Mutating a minibinder against a DUF1273 family protein

The target is a DUF1273 family protein from Bacteroidales.

Target sequence: MEKQENCNKGVAFTGHRDILRSKRSDLKQKLSFCVRNLYYKGMSDFYCGAAWGFDLLAAEVVLSLKSVLPTIRLICVIPYRGQSENWSLIEQTRYKRVISKADEVVILSENYFGGCFFRRNDYLVNHSCGIVAYYDGKPKGGTFYTVKKAQANSLWVINLYH

Starting binder: MTEEAAAVFRRNGEEGVWNLDPLLKAARRLRERSGGPTDDDDDLTEEERMDLLFNLLIDAAMKAQREAQ

The predicted pose of the binder on its target:
């Protein structure tokens, strides 16, 4: 798998969709500290899949930091157009707001197909030097796949899970 | 860096995933053993402590990745 030029500025998010309500505010704070410190080390391009849960929370944190980190970029990588169609109204609203404010939106497919999420996760890994994860450590699911893909491609992985 | 924090960093490096939570717990235990917050040698706010911790964590993760290549 071929790395993209300038991937040393890229960091991707991967994480579970379920976030304990009692831990959400704390996780938002950790994301803010993590993103600021990565930015100060030269990583200005933040990639997310814009799924509900960790992805949207991380995207919202990046957007909130634009006022103090003026060259920070959010890149949303969407596996297929209409990814949010069957989500709750609240999550659709958050998704649309994030997409409208992102610096770049990459739509990899017009329609769903088997493997479109793996393709999206490969894009994240290929454009990044590291991953910020919200991963419970269990060997299953999309977050596990992306963490393992990142490790196999020499990306560092920082995990914010409690 | 204390022995407890160093042990966490070694485990993280061996596993290839740099977990924040064990470092937070190690740092909290150290402050509790040292007599708590607010003595004259502790000028750092909680925000400043978090920034230092993330700076150390990120540096360690990046260094380990460079050395593995």
């Amino acid at each position: 798998m071929e790395k993209q030029e300038n991937c040393n500025k890229g960091v991707a998010f991967t994480g579970h969709r379920d976030i304990l309500r009692s831990k959400r505010s704390d996780l938002k704070q950790k994301l803010s500290f993590c993103v600021r410190n990565l930015y100060y080390k030269g990583m200005s391009d933040f990639y997310c899949g814009a799924a509900w849960g960790f992805d949207l929370l991380a995207a919202e944190v990046v957007l909130s930091l634009k006022s103090v980190l003026p060259t920070i970029r959010l890149i949303c990588v969407i596996p297929y157009r209409g990814q949010s169609e069957n989500w709750s109204l609240i999550e659709q609203t958050r998704y649309k707001r994030v997409i409208s404010k992102a610096d770049e939106v990459v739509i990899l497919s017009e329609n769903y197909f088997g493997g479109c999420f793996f393709r999206r996760n490969d894009y994240l890994v290929n454009h990044s030097c590291g991953i910020v994860a919200y991963y419970d450590g269990k060997p299953k699911g999309g977050t596990f796949y992306t963490v393992k893909k990142a490790q196999a491609n020499s990306l560092w992985v920082i995990n914010l899970y409690h | 860096m204390t022995e407890e924090a160093a042990a966490v960093f070694r485990r993280n490096g061996e596993e290839g995933v740099w977990n924040l939570d064990p470092l937070l717990k190690a740092a909290r235990r150290l402050r509790e053993r040292s007599g708590g917050p607010t003595d004259d040698d502790d000028d750092l706010t909680e925000e400043e402590r978090m920034d230092l911790l993330f700076n150390l964590l990120i540096d360690a993760a990046m260094k380990a990745q460079r050395e593995a290549q």

Every structure and outcome here is computed, with no laboratory measurement behind it.

Q: After the D21N+D51K mutations, does predicted binding go down?

A: No, it stays level, so the starting binder remains the template, meaning the best design so far. In the binder's second helix, Asn21 rests against target His162 as Asp21 does. In the third, Lys51 still touches target Phe33 but gives up aspartate's salt bridge with Arg36 and hydrogen bond to Asn37, which suggests these links are dispensable.

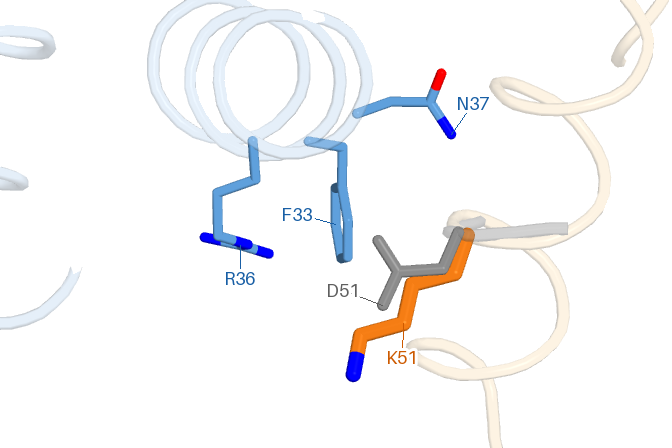
D51K beside target Phe33, Arg36 and Asn37, with the old side chain gray, the new one orange and target residues blue. Throughout, dashed lines are the polar contacts of just the one model drawn; the description keeps to bonds found in a majority of the models.

Q: Does V8I+M62F retain, exceed or fall short of the template's predicted binding?

A: It exceeds it and becomes the template. In the third helix, Met62 lies against target Met43 and Trp156, while Phe62 also reaches Leu38 and Lys41. The ring probably fills this largely nonpolar patch better. Neither valine nor isoleucine at position 8, in the first helix, makes lasting target contact, though the mutations are not tested separately.

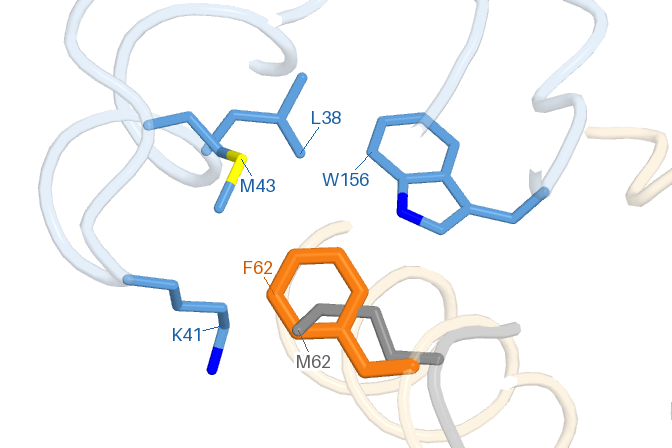
M62F with target Leu38, Lys41, Met43 and Trp156.

Q: Is F54W+Q65F harmful or helpful?

A: Very harmful, by prediction. In the third helix, Phe54 sits among target Lys30, Phe33, Cys34, Asn37 and Leu160. The bulkier Trp54 loses Asn37, and nearby binder Ile58 slips off target Leu38. Farther along, Phe65 gains packing but cannot make glutamine's hydrogen bonds to the backbone of target Cys129 and Ser154. Either mutation could be responsible.

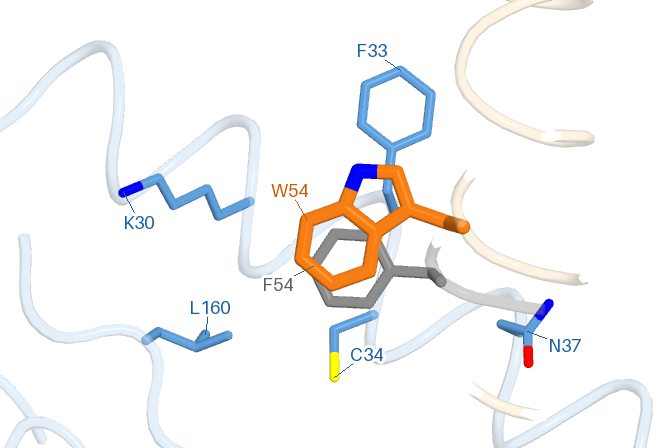
F54W with target Lys30, Phe33, Cys34, Asn37 and Leu160.

Q: Would swapping the template for L20W+I58H improve predicted binding?

A: No, it is a major setback, with no reliable bound structure. In the template, second-helix Leu20 touches target Lys30 and Leu160, and third-helix Ile58 touches Asn37, Leu38 and Lys41. Tryptophan may be too large, or histidine too polar for the surface around Leu38.

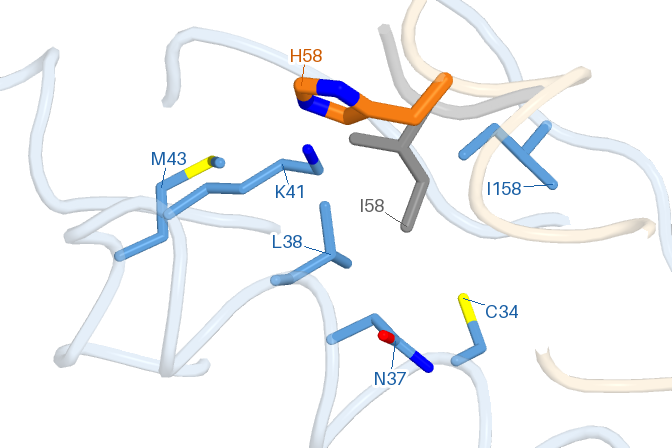
I58H with target Cys34, Asn37, Leu38, Lys41, Met43 and Ile158.

Q: Is F54M+F62P predicted to bind less or more avidly than the template?

A: Far less avidly, and its placement is uncertain. Both mutations remove rings from the third helix's contact face. Proline is the likelier culprit, since it disrupts helical hydrogen bonding and can hardly cover target Met43 and Trp156 as Phe62 does.

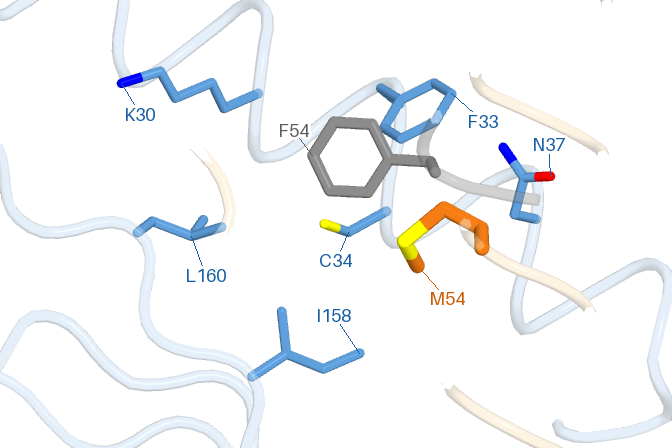
F54M with target Lys30, Phe33, Cys34, Asn37, Ile158 and Leu160.

Q: Does predicted binding survive L20F+F54E intact?

A: No, it weakens sharply, and no dependable complex emerges. Position 20 stays hydrophobic, but Glu54 brings a charge to where Phe54 meets target Phe33, Cys34 and Leu160. Burying a carboxylate there is probably costly.

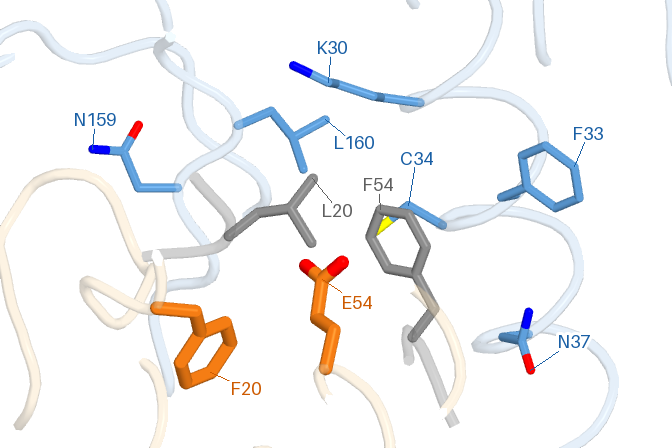
L20F+F54E laid onto the template's pose, with target Lys30, Phe33, Cys34, Asn37, Asn159 and Leu160.

Q: Does predicted binding drop after M50W+I58E?

A: Yes, steeply, leaving no convincing bound arrangement. Tryptophan adds bulk where third-helix Met50 leans on target Phe33. Glutamate replaces Ile58's hydrocarbon with a charge beside target Leu38, a plausible mismatch even with Lys41 nearby.

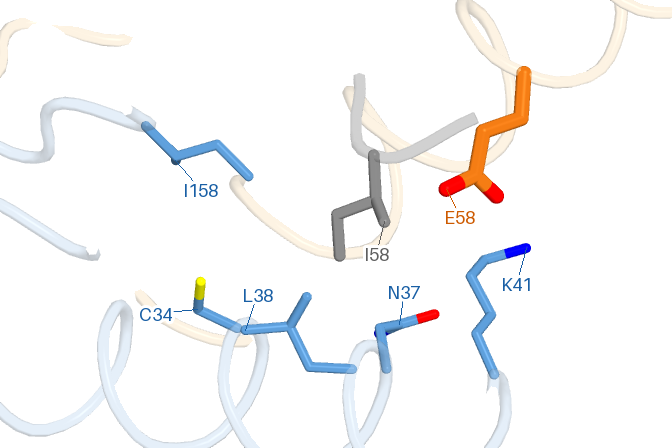
I58E laid onto the template's pose, with target Cys34, Asn37, Leu38, Lys41 and Ile158.

Q: Does L20K+F54M match, exceed or fall short of the template's predicted binding?

A: It falls far short, and the binder shifts. Met54 keeps much of phenylalanine's packing, but Lys20 only grazes target Asp26, losing leucine's contacts with Lys30 and Leu160 and its backbone hydrogen bonding with Asn159. In the preceding loop, binder Trp18 loses its backbone pairing with target Val157. A positive charge beside target Lys30 may dislodge this segment.

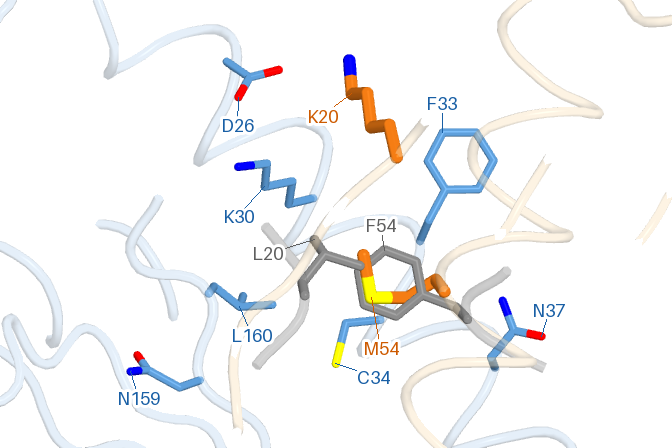
L20K+F54M with target Asp26, Lys30, Phe33, Cys34, Asn37, Asn159 and Leu160.

Q: Does M50Q+N55S help or harm?

A: It harms predicted binding. Gln50 still touches target Phe33, and third-helix Ser55 hydrogen-bonds to target Lys41, which Asn55 only brushes. These contacts do not explain the decline, though polar glutamine may suit the aromatic ring less than methionine does.

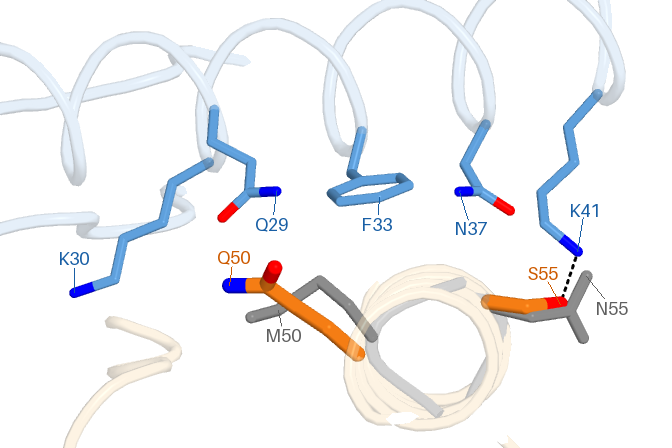
M50Q+N55S with target Gln29, Lys30, Phe33, Asn37 and Lys41.

Q: Would D21N+F54Y be an improvement on the template?

A: No, it is a large predicted setback. Asn21 keeps target His162 and adds a hydrogen bond to Lys30, while Tyr54 loses phenylalanine's contacts with Asn37 and Leu160. Since D21N is tolerated alongside D51K, suspicion falls on tyrosine's hydroxyl, which may fit poorly in this pocket.

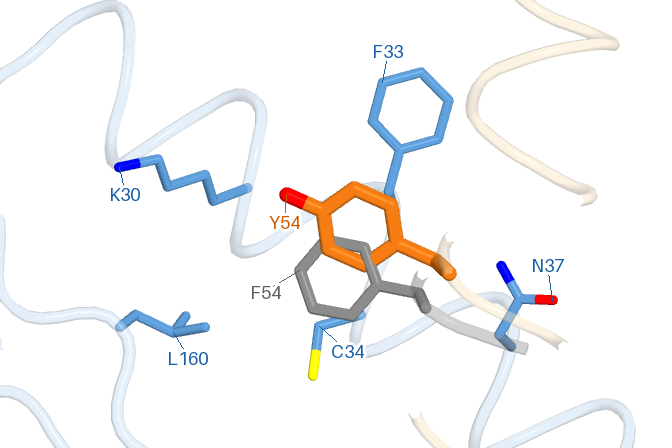
F54Y with target Lys30, Phe33, Cys34, Asn37 and Leu160.

Q: Should D21Y+D59G bind more avidly than the template, or less?

A: Far less, says the prediction, which cannot settle on a complex. Tyrosine enlarges the residue facing target His162. Glycine removes Asp59's salt bridge with target Lys41 and may loosen the third helix. Their shares of the loss are unknown.

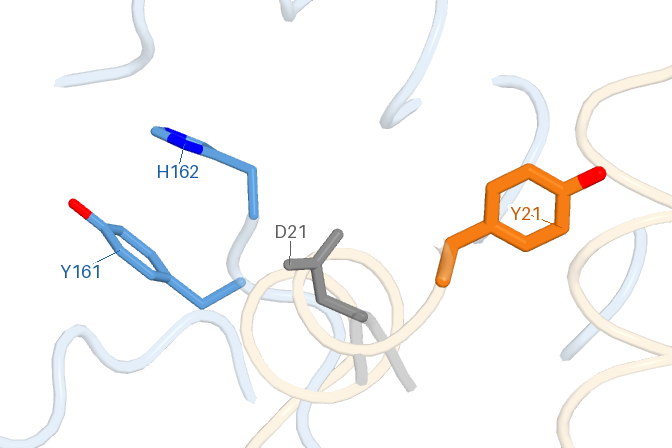
D21Y laid onto the template's pose, with target Tyr161 and His162.

Q: Does predicted binding come through E15Y+L57A intact?

A: No, it weakens greatly. Tyr15, in the first helix, keeps glutamate's backbone hydrogen bond to target Gln151. Ala57, in the third, loses only leucine's faint contact with target Ile158. Yet binder Trp18 also leaves Ile158, and Phe54 leaves target Asn37 and Leu160, so Leu57 may support its neighbours' packing.

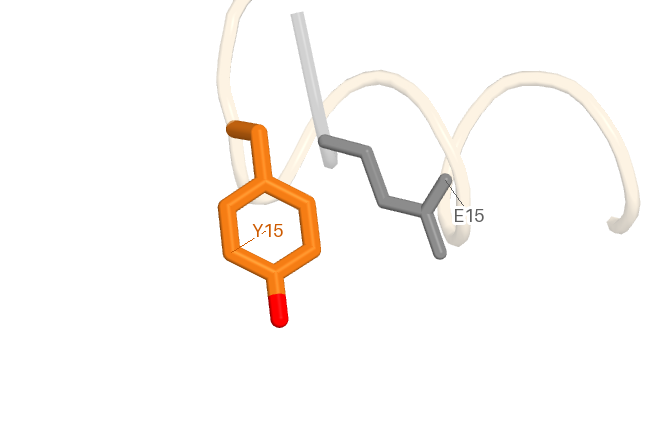
E15Y with the old binder laid onto the new pose and no target residue near enough to draw.

Q: After W18M+D21T, does predicted binding go down?

A: Yes, it does. Met18 preserves the loop's backbone pairing with target Val157 and Asn159 and still touches Ile158, but loses tryptophan's packing on Val157. Thr21 keeps target His162 and adds a hydrogen bond to the Tyr161 backbone. Losing the broad ring is the likelier cause.

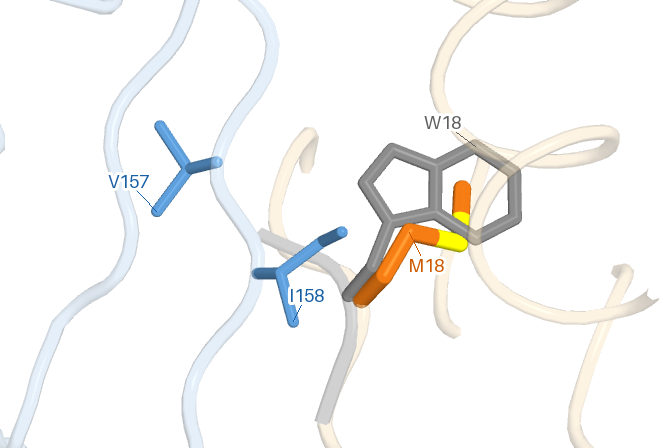
W18M with target Val157 and Ile158.

Q: Does D51Y+I58P retain, exceed or fall short of the template's predicted binding?

A: It falls far short, with no trustworthy placement. Tyrosine replaces the aspartate that hydrogen-bonds to target Asn37. Proline probably distorts the third helix just where Ile58 meets target Leu38 and Lys41.

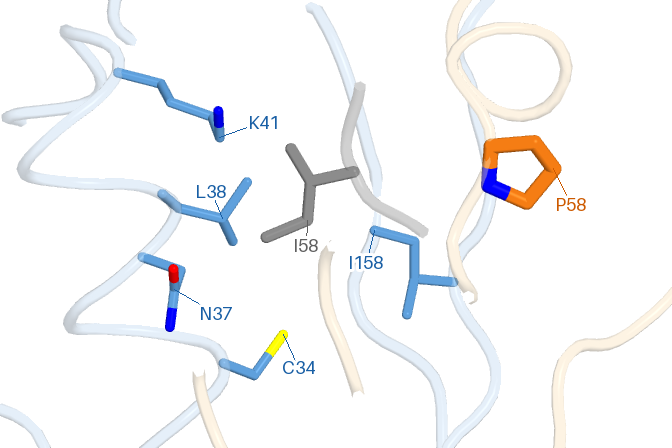
I58P laid onto the template's pose, with target Cys34, Asn37, Leu38, Lys41 and Ile158.

Q: Is L24V+D59E harmful or helpful?

A: Neither, by prediction, and the template stays. In the second helix, Val24 gives up leucine's glancing contact with target Lys30. Glu59 preserves the salt bridge with target Lys41 and also lies against it, so either acid seems to serve.

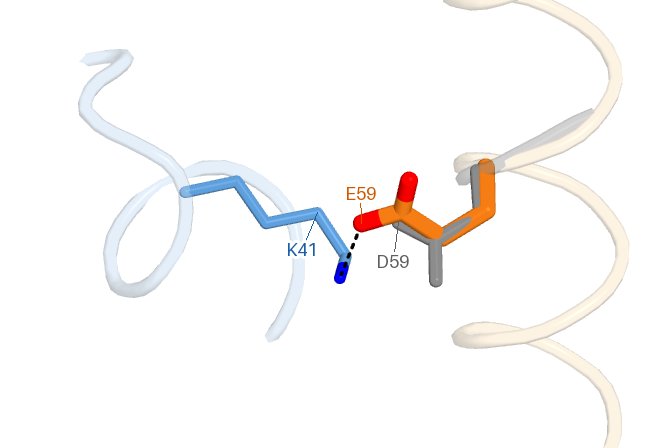
D59E with target Lys41.

Q: Would replacing the template with W18Y+F54H improve predicted binding?

A: No, it is a severe setback, without a credible complex. Both positions stay aromatic, but tyrosine offers less surface than Trp18 to target Val157 and Ile158, and histidine brings polar nitrogens toward Cys34 and Leu160. A ring alone is apparently not enough.

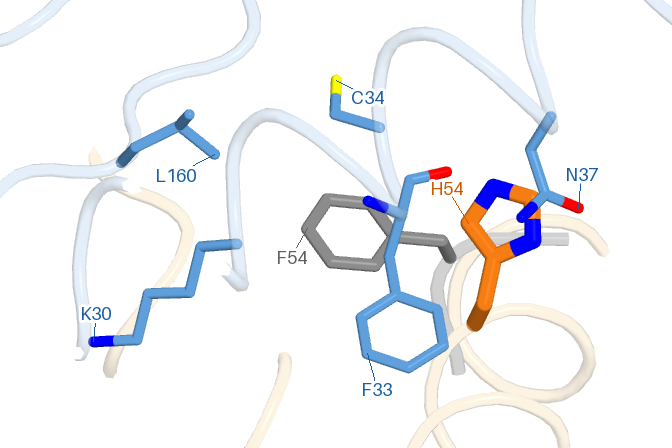
F54H laid onto the template's pose, with target Lys30, Phe33, Cys34, Asn37 and Leu160.

Q: Is N19W+Q69S expected to bind less or more avidly than the template?

A: Much less avidly, and its position is unresolved. The binder's terminal Gln69 has no lasting target contact, whereas loop residue Asn19 hydrogen-bonds to target Asn159. Tryptophan probably forfeits that bond and crowds the neighbouring backbone pairing.

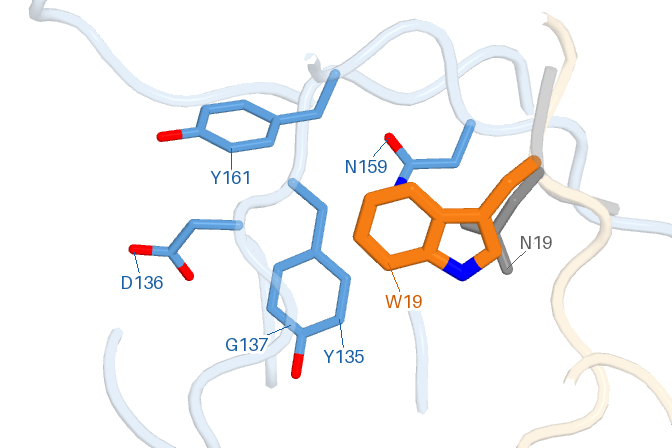
N19W with target Tyr135, Asp136, Gly137, Asn159 and Tyr161.

Q: Does predicted binding survive D51H+A61L?

A: No, it weakens drastically, and no reliable complex forms. Histidine replaces Asp51 beside target Phe33 and Asn37, a position that tolerates lysine. That hints at Leu61, which may not fit where the third helix's small Ala61 meets target Trp156.

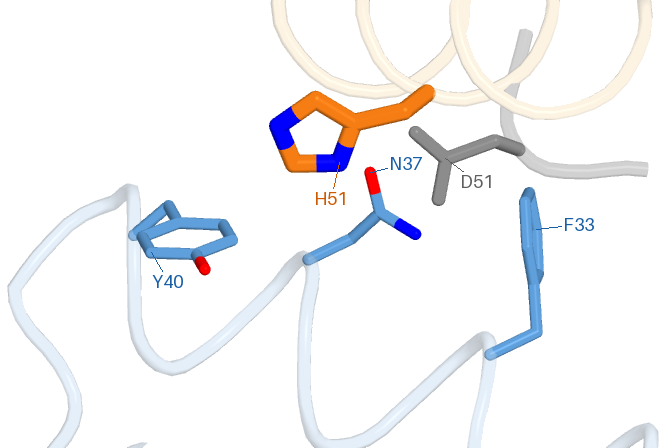
D51H with target Phe33, Asn37 and Tyr40.

Q: After L20F+F54M, does predicted binding go down?

A: No, it goes up, and this variant becomes the template. Phe20 loses leucine's contact with target Leu160 but keeps Lys30 and the backbone hydrogen bonding with Asn159. Met54 keeps target Lys30, Cys34 and Leu160 while releasing Phe33 and Asn37. Binder Gly16 gains a backbone hydrogen bond to target Gln151, Asp21 a salt bridge with Lys30, and Met50 a contact with Gln29.

The larger residue at 20 may complement the slimmer one at 54, though neither mutation is tested alone. L20K+F54M and L20F+F54E each differ from this variant at a single position and fare far worse, suggesting that both sites prefer nonpolar side chains.

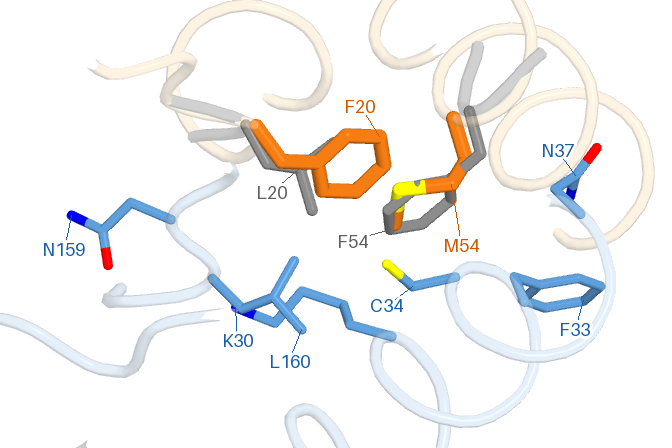
L20F+F54M with target Lys30, Phe33, Cys34, Asn37, Asn159 and Leu160.

The best design overall carries V8I+L20F+F54M+M62F and has a confidently predicted interface.

Final binder: MTEEAAAIFRRNGEEGVWNFDPLLKAARRLRERSGGPTDDDDDLTEEERMDLLMNLLIDAAFKAQREAQ

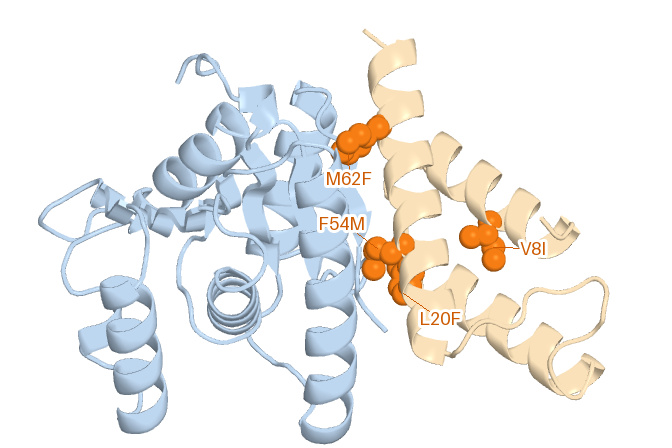
The whole final complex, with the target pale blue, the binder pale orange and side chains that differ from the start as orange spheres.

The predictions favor a binder that pairs its backbone with the target strand at Val157 and Asn159 and lays a hydrophobic helix face alongside. On the binder's strand-facing segment, they favor broad Trp18, hydrogen-bonding Asn19 and a nonpolar residue at 20, best as phenylalanine paired with Met54. Along the third helix, they favor Met50 against target Phe33, Ile58 against Leu38, small Ala61 against Trp156 and Phe62 over the Met43 patch. At the margins, the favored designs keep Leu57, an acid at 59 for target Lys41 and Gln65 for the target backbone, while positions 21, 24 and 51 accept some change.

With the caution that mutations come in pairs, the predictions disfavor charge at binder positions 20, 54 and 58, polar or oversized rings at 54, added bulk at 19 and 61, and proline or glycine within the third helix.